Engineer: The site on spore germination protein B3 from Pelotomaculum propionicicum spans helices, strands and loops, with acidic side chains lying among aromatic and aliphatic ones. How does a nanobody satisfy those charges, which are costly to take out of water, while covering the nonpolar surface?

The target is: MSIDITRSSTEVEPQYDGDSVWFNVNIDLEGDLLEQQSAENILEREVRKAIEEKIAGEVEEKVGIALEKAQREYGVDVFDFGVAFHQKYPGEWKELKGHWDEVFSNAEVNLTVEAHLRRSGLQGRRTAEK

The starting nanobody is: QVKLQESGGGLVQPGGSLRLSCASSVPVSSINRMGWYRQAPGKQRELVAGIGRFGGTKYADSVKGRFTISRDDAKNTVFLQMNSLTTEDTAVYYCNARIIRGNSPEDYWGQGTQVTVSS

Folding the sequences together gives this model.
């Protein structure tokens, strides 16, 4: 059974309540199962969901490790979360930009990863876009 | 609600070691950040060490190289190994857990455990 990841997207949503900064990070992966099986829809859906959960878990772990290394060990916003914050909170950015790496290093991040796979050969698929 | 229970404090001689434990009522793998803070008499509470959901660690400069924070997901417990203790490490040590719920972070604190370094 082979998997081809066809699209990846990331949304970074900053939040600020005047005291604390945090981020909701959502990663969506889309791909194709490259092998075909003649199976009942329930069995195929259960197998597909298990694979989707495994892929999402592996990506979440890798991204989480990289993010925490940047926040806890390096103390540098290498992912440009500051760009997303600046866009949503331009006034507040003026106050925080001077020590943004400290703000980033202390911010909480809620990371969510989802994967969505479809069987190869289905017609009318929404495939990789952007 | 998250309940945290510290243990492992006590009296120790300078140069000695202690290991603090913090048991959580919820899986520690689901908590965004856990850590240890300390407060000495007449001083403000300060961060000692923190550990993130994915294992990233942070230490106060005063404890780097001497203290190690770690986590055991199977035991729902966070540990602080404290080596080469000095009298300046004497304080009440508090376990903290931070979780984001909805639109704001929430902090939960243990009751504290006394560490006394004295000859």
């Amino acid at each position: 059974m082979s998997i081809d990841i066809t699209r990846s997207s990331t949304e970074v949503e900053p939040q600020y309540d005047g005291d604390s900064v945090w981020f909701n990070v959502n990663i969506d992966l889309e791909g194709d199962l490259l092998e075909q099986q003649s199976a009942e829809n329930i069995l195929e859906r259960e197998v597909r969901k298990a694979i989707e959960e495994k892929i999402a878990g592996e990506v979440e772990e890798k991204v989480g490790i990289a993010l925490e290394k940047a926040q806890r060990e390096y103390g540098v916003d290498v992912f440009d979360f500051g760009v997303a914050f600046h866009q949503k909170y331009p006034g507040e950015w003026k106050e925080l930009k001077g020590h943004w790496d400290e703000v980033f290093s202390n911010a909480e991040v809620n990371l969510t990863v989802e994967a969505h796979l479809r069987r190869s050969g289905l017609q009318g698929r929404r495939t990789a876009e952007k | 609600q998250v309940k945290l229970q510290e243990s492992g404090g006590g009296l120790v001689q300078p140069g000695g070691s202690l290991r603090l434990s913090c048991a959580s009522s919820v899986p520690v793998s689901s908590i965004n950040r856990m850590g240890w803070y300390r407060q000495a008499p007449g001083k403000q509470r300060e961060l000692v060490a923190g550990i993130g959901r994915f294992g990233g660690t942070k230490y106060a400069d005063s404890v780097k190289g001497r203290f190690t924070i770690s986590r055991d997901d199977a035991k729902n417990t966070v540990f602080l190994q404290m080596n080469s203790l000095t009298t300046e490490d004497t304080a009440v040590y508090y376990c903290n857990a931070r979780i984001i719920r909805g639109n704001s972070p929430e902090d939960y604190w243990g009751q504290g455990t006394q560490v006394t370094v004295s000859s």

Analyst: That depends on where each side chain lands. The structures and the effect of every mutation are computed predictions, not measurements. Residues are numbered sequentially along each chain, without an antibody scheme.

At the start, the binder's CDR2 lies along a target helix, pairing Arg53 with the target's Glu60 and setting Phe54 against Gly64 and its neighbours. In CDR1, Arg33 forms a salt bridge with the target's Glu108, while CDR3 reaches the target's Trp22. Each candidate is compared with the template, meaning the best design so far.

Engineer: What does Gly56Arg do in the binder's CDR2?

Analyst: It ranks lower. The backbone of Gly56 hydrogen-bonds to the target's Glu68, whereas the arginine variant has no reliable placement. A long, positive side chain may be awkward so near the target's Arg72, despite the acids around it.

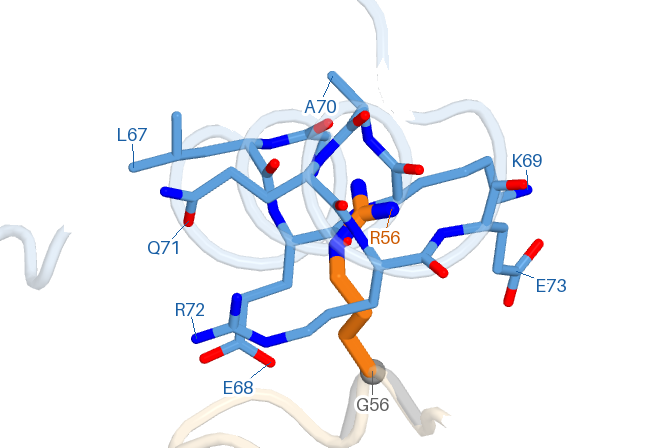
Gly56Arg laid onto the template's pose near the target's Glu68 and Arg72, with the old residue gray, the new one orange and target residues blue. Throughout, dashed lines are the polar contacts of just the one model drawn; the text counts only contacts that most of the models share.

Engineer: And Asn32Tyr, in CDR1?

Analyst: The ranking is essentially unchanged. Asn32 only grazes the target's Glu108 and Val109. Tyrosine rests against the target's Ser20 and Glu108, but the binder also docks differently, so this is more than a local addition. With no net gain, the template keeps asparagine.

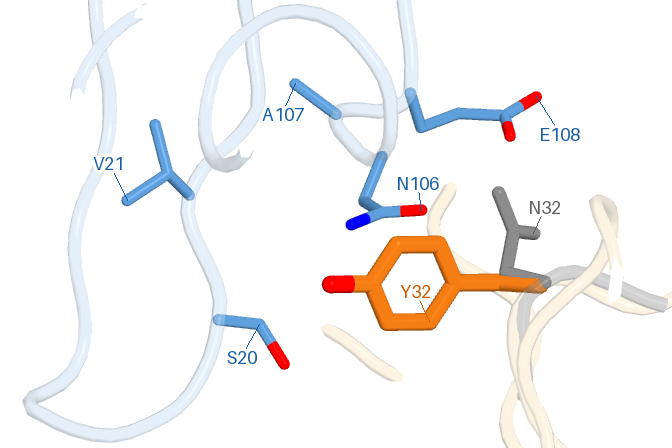
Asn32Tyr beside the target's Ser20 and Glu108, with the old binder laid onto the new pose.

Engineer: How does Arg53His fare?

Analyst: It underperforms in silico. The binder's Arg53 makes a salt bridge with the target's Glu60 and a backbone hydrogen bond to Glu68. With histidine, the docking becomes uncertain. Histidine is shorter and mostly neutral, so it probably cannot maintain the charge pair.

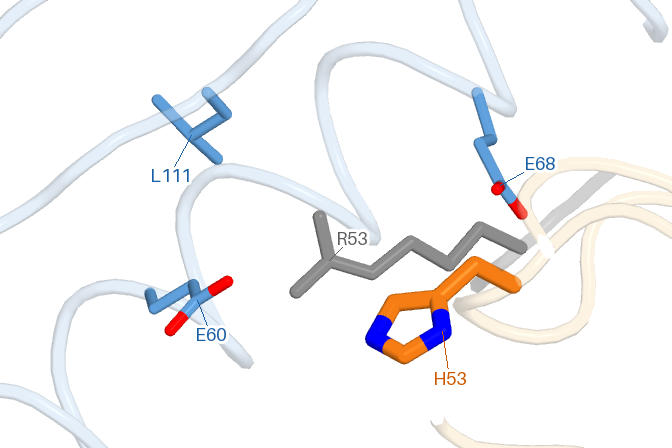
Arg53His with the target's Glu60, Glu68 and Leu111.

Engineer: What about Pro105Arg, in CDR3?

Analyst: That candidate is predicted to bind better and becomes the template. Proline simply rests on the target's Trp22. Arginine keeps that contact, adds salt bridges to the target's Asp17 and Asp19, and hydrogen-bonds to Ser20. Its long stem and charged tip seem well suited to an aromatic ring bordered by acids.

Elsewhere, the binder's Gly102 gains backbone hydrogen bonds to the target's Trp22 and Asn24, and Phe54 reaches the target's Leu111. The binder's Arg33 loses a hydrogen bond to the backbone of the target's Asn106, but also escapes a close approach to the like-charged Arg72.

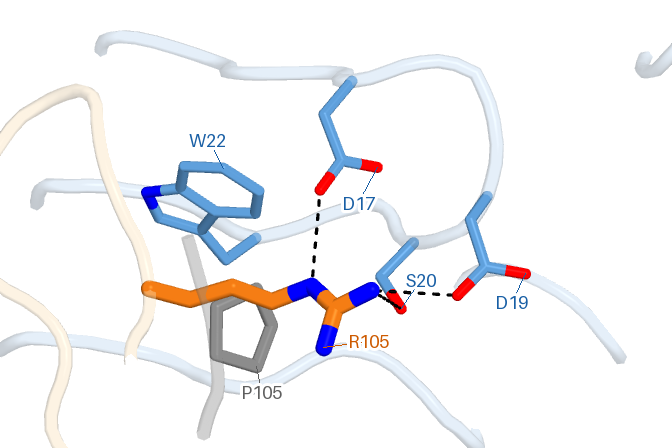
Pro105Arg among the target's Asp17, Asp19, Ser20 and Trp22.

Engineer: What happens with Gly56Pro?

Analyst: It ranks far lower. The glycine's backbone hydrogen bond to the target's Glu68 gives way to a complex that cannot be placed with confidence. Proline has no amide hydrogen to donate and restricts the backbone, either of which could upset this part of CDR2.

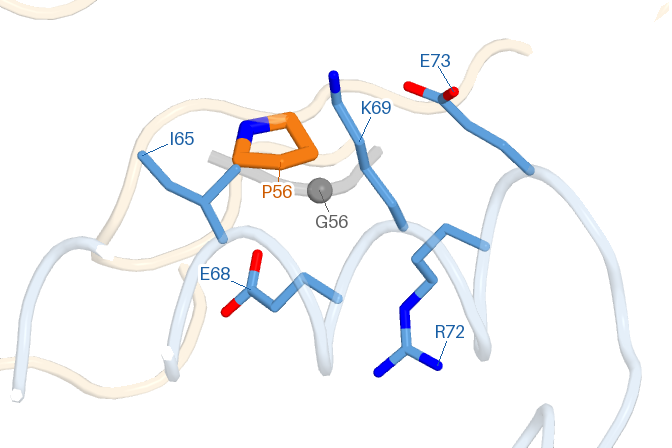
Gly56Pro near the target's Glu68, Lys69 and Arg72.

Engineer: And Gly52Leu, in the same loop?

Analyst: It outperforms the template in silico and is carried forward. Gly52 hardly meets the target's Glu68, while leucine lies against the target's Glu108, plausibly filling space that glycine leaves empty.

The surrounding contacts shift too. The binder's Phe54 leaves the target's Glu60 and Glu61 and picks up Leu67, a more natural partner for its ring. The binder's Arg105 gains a salt bridge to Glu108, while Arg53 gives up its backbone hydrogen bond to Glu68.

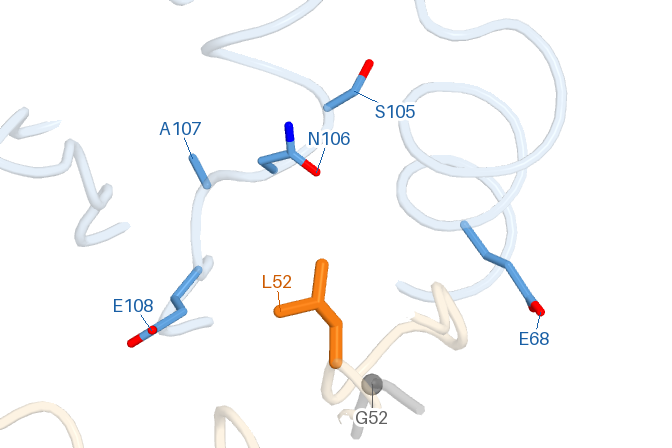
Gly52Leu with the target's Glu68, Ala107 and Glu108.

Engineer: What comes of Gly56Ala+Ile100Val?

Analyst: The pair ranks higher, making it the new template. By now Gly56 only brushes the target's Arg72, and alanine settles against Gln71 and Arg72. In CDR3, valine keeps isoleucine's contacts with the target's Trp22, Glu108 and Asn110. The binder's Asn32 also closes on Glu108, and Leu52 on the target's Ala107.

Position 56 evidently accepts a methyl group in this setting, though arginine and proline fare poorly in earlier templates. Neither mutation appears alone, so the credit cannot be divided.

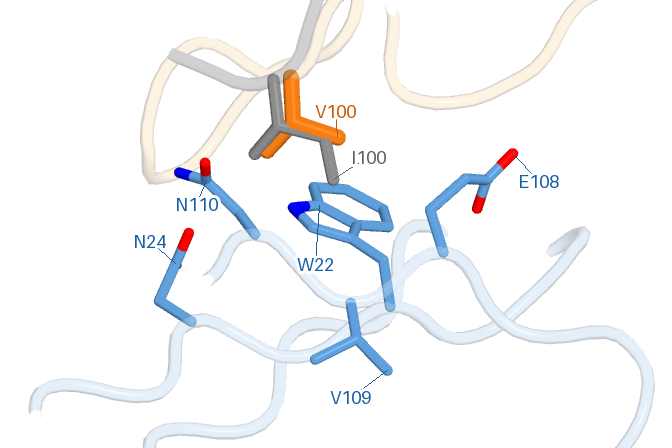
Ile100Val, one mutation of the pair, with the target's Trp22, Glu108 and Asn110.

Engineer: How about Gly55Pro+Arg105Lys?

Analyst: Predicted binding is much worse. In the template, Gly55 lightly touches the target's Arg72, while Arg105 pairs with the target's Asp17 and Glu108, hydrogen-bonds to Ser20 and leans on Trp22. The variant has no dependable pose. Proline may distort CDR2, and lysine keeps the charge without arginine's broad hydrogen-bonding group, but either or both could be responsible.

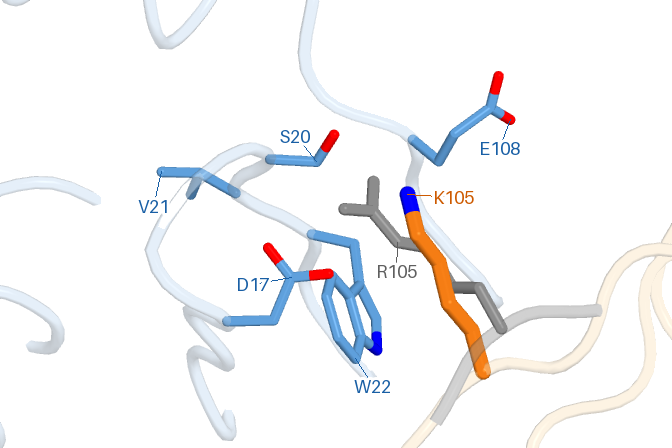
Arg105Lys, one mutation of the pair, with the target's Asp17, Ser20, Trp22 and Glu108.

Engineer: What does Arg105Leu do by itself?

Analyst: It underperforms by a wide margin in silico. Leucine still covers the target's Trp22, but the salt bridges to Asp17 and Glu108 and the hydrogen bond to Ser20 disappear. The binder's Leu52 also loses touch with the target's Ala107. Like the original proline, leucine offers only nonpolar contact, which suggests that arginine's advantage lies in its charged tip.

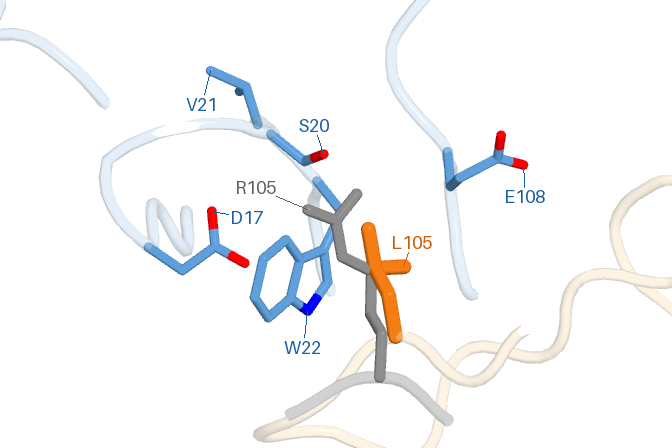
Arg105Leu with the target's Asp17, Ser20, Trp22 and Glu108.

Engineer: And Phe54Val, back in CDR2?

Analyst: This one ranks far below the template. Phe54 covers the target's Gly64, Leu67 and Leu111, and with valine no convincing complex emerges. A glycine in a helix leaves a shallow hollow, here next to leucines. Valine is hydrophobic, but probably too short to fill it.

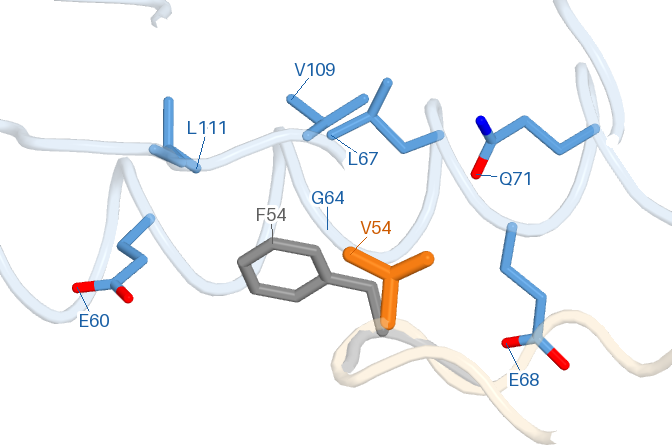
Phe54Val laid onto the template's pose near the target's Gly64, Leu67 and Leu111.

Engineer: What is the effect of Asn103Asp, in CDR3?

Analyst: Predicted binding stays about level, so the template stands. Asparagine and aspartate both skim the target's Gln15, Trp22 and Asn24. The position seems too loosely engaged for the added charge to matter.

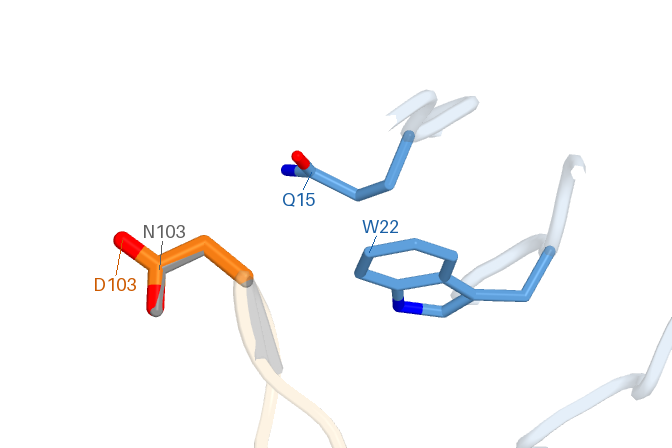
Asn103Asp near the target's Gln15 and Trp22.

Engineer: And next door, Ser104Thr?

Analyst: It ranks about the same and is not kept. Either residue makes only glancing contact with the target's Trp22. The binder's Arg53 gains a hydrogen bond to the backbone of the target's Leu111, but that brings no evident benefit.

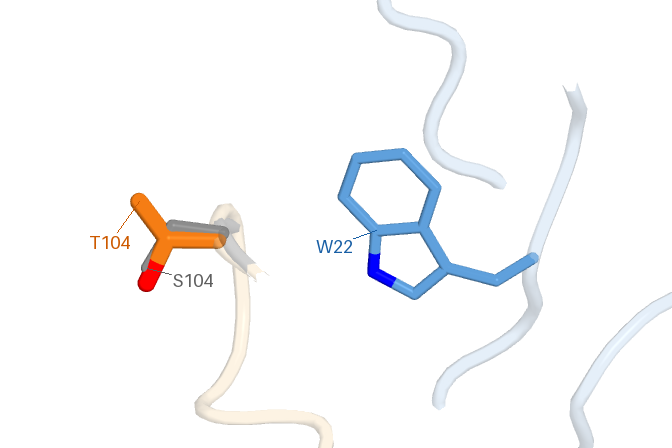
Ser104Thr beside the target's Trp22.

Engineer: What about the two together, Asn103Asp+Ser104Thr?

Analyst: The combination performs on a par with the template in silico, and the template stays. Position 103 still just skirts the target's Gln15, Trp22 and Asn24, and position 104 its Trp22, consistent with both lying at the rim of the interface.

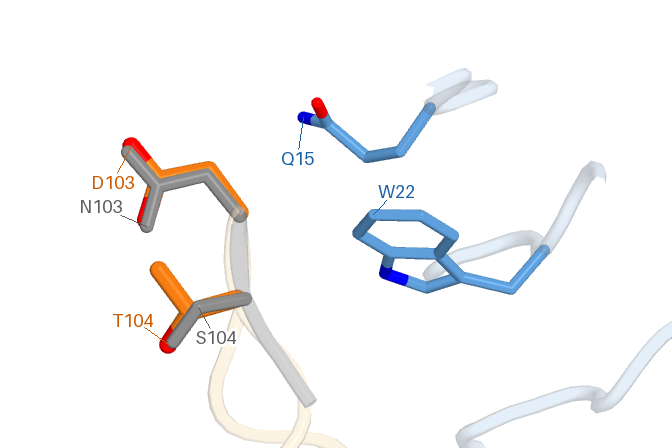
Asn103Asp+Ser104Thr near the target's Gln15 and Trp22.

Engineer: How does Leu52Met+Lys58Val come out?

Analyst: It is predicted to bind far worse. In the template's CDR2, Leu52 fits against the target's Ala107 and Glu108, and Lys58 lies along the target's Asn106. The variant's placement is too uncertain to read contacts from. Methionine loses leucine's branched shape and valine loses lysine's reach and charge, but their effects cannot be separated.

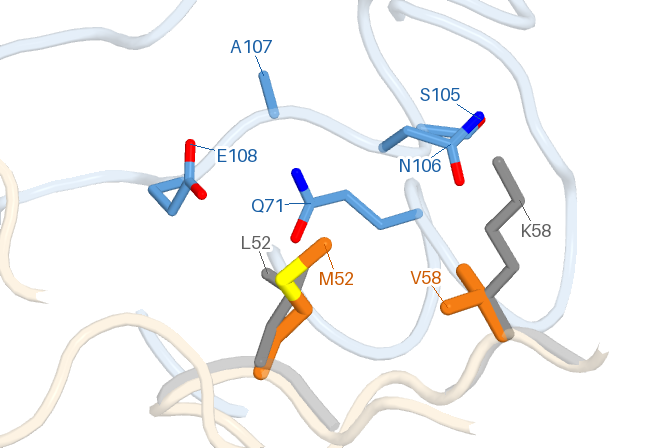
Leu52Met+Lys58Val laid onto the template's pose near the target's Asn106, Ala107 and Glu108.

Engineer: And Phe54Ala?

Analyst: It ranks much lower. Replacing the ring that covers the target's Gly64, Leu67 and Leu111 with a methyl group leaves no trustworthy pose. Together with the valine result, this suggests that the patch needs a large side chain.

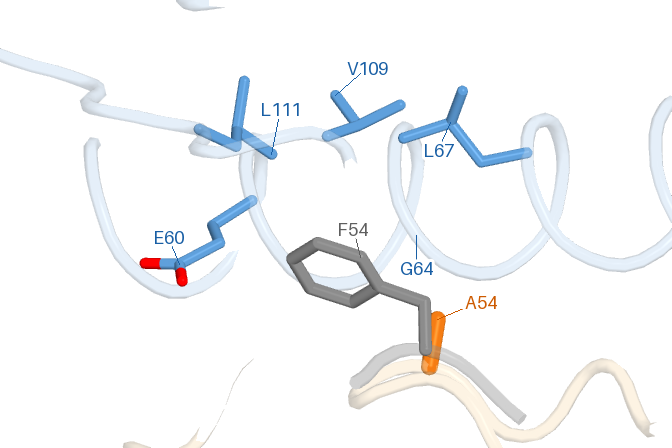
Phe54Ala laid onto the template's pose near the target's Gly64, Leu67 and Leu111.

Engineer: Which design comes out best overall?

Analyst: The one carrying Gly52Leu+Gly56Ala+Ile100Val+Pro105Arg. It ranks far higher than the starting nanobody, and its interface is predicted with confidence.

Its sequence is: QVKLQESGGGLVQPGGSLRLSCASSVPVSSINRMGWYRQAPGKQRELVAGILRFGATKYADSVKGRFTISRDDAKNTVFLQMNSLTTEDTAVYYCNARIVRGNSREDYWGQGTQVTVSS

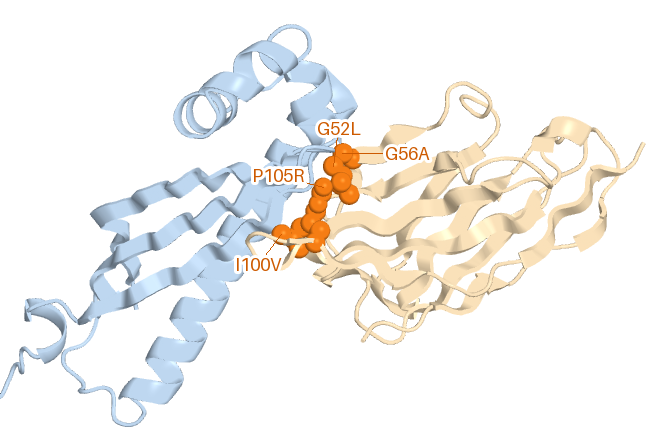
The final complex, with the target pale blue, the binder pale orange and side chains that differ from the start shown as orange spheres.

Engineer: So what does this target want from a binder?

Analyst: The predictions favor arginines at its acidic residues and well-fitted nonpolar side chains between them. The binder's Arg105 joins the target's Asp17 and Glu108 while resting on Trp22, and Arg53 pairs with the target's Glu60. The binder's Arg33 and Arg98 also form salt bridges with Glu108, though no candidate tests them.

For packing, they favor a large ring at binder position 54 over the target's Gly64, Leu67 and Leu111, and leucine at 52 against the target's Ala107 and Glu108. A small residue at 56 and valine at 100 are supported as a pair, and the backbone of the binder's Gly102 hydrogen-bonds to the target's Trp22 and Asn24. Binder positions 103 and 104 tolerate the modest changes tried.

The predictions disfavor shrinking Phe54, removing the charge at 53 or 105, and placing arginine or proline at 56. Gly55Pro+Arg105Lys and Leu52Met+Lys58Val are also best avoided as combinations. Positive charge appears to help where it can reach an acidic partner, and is no general remedy across this site.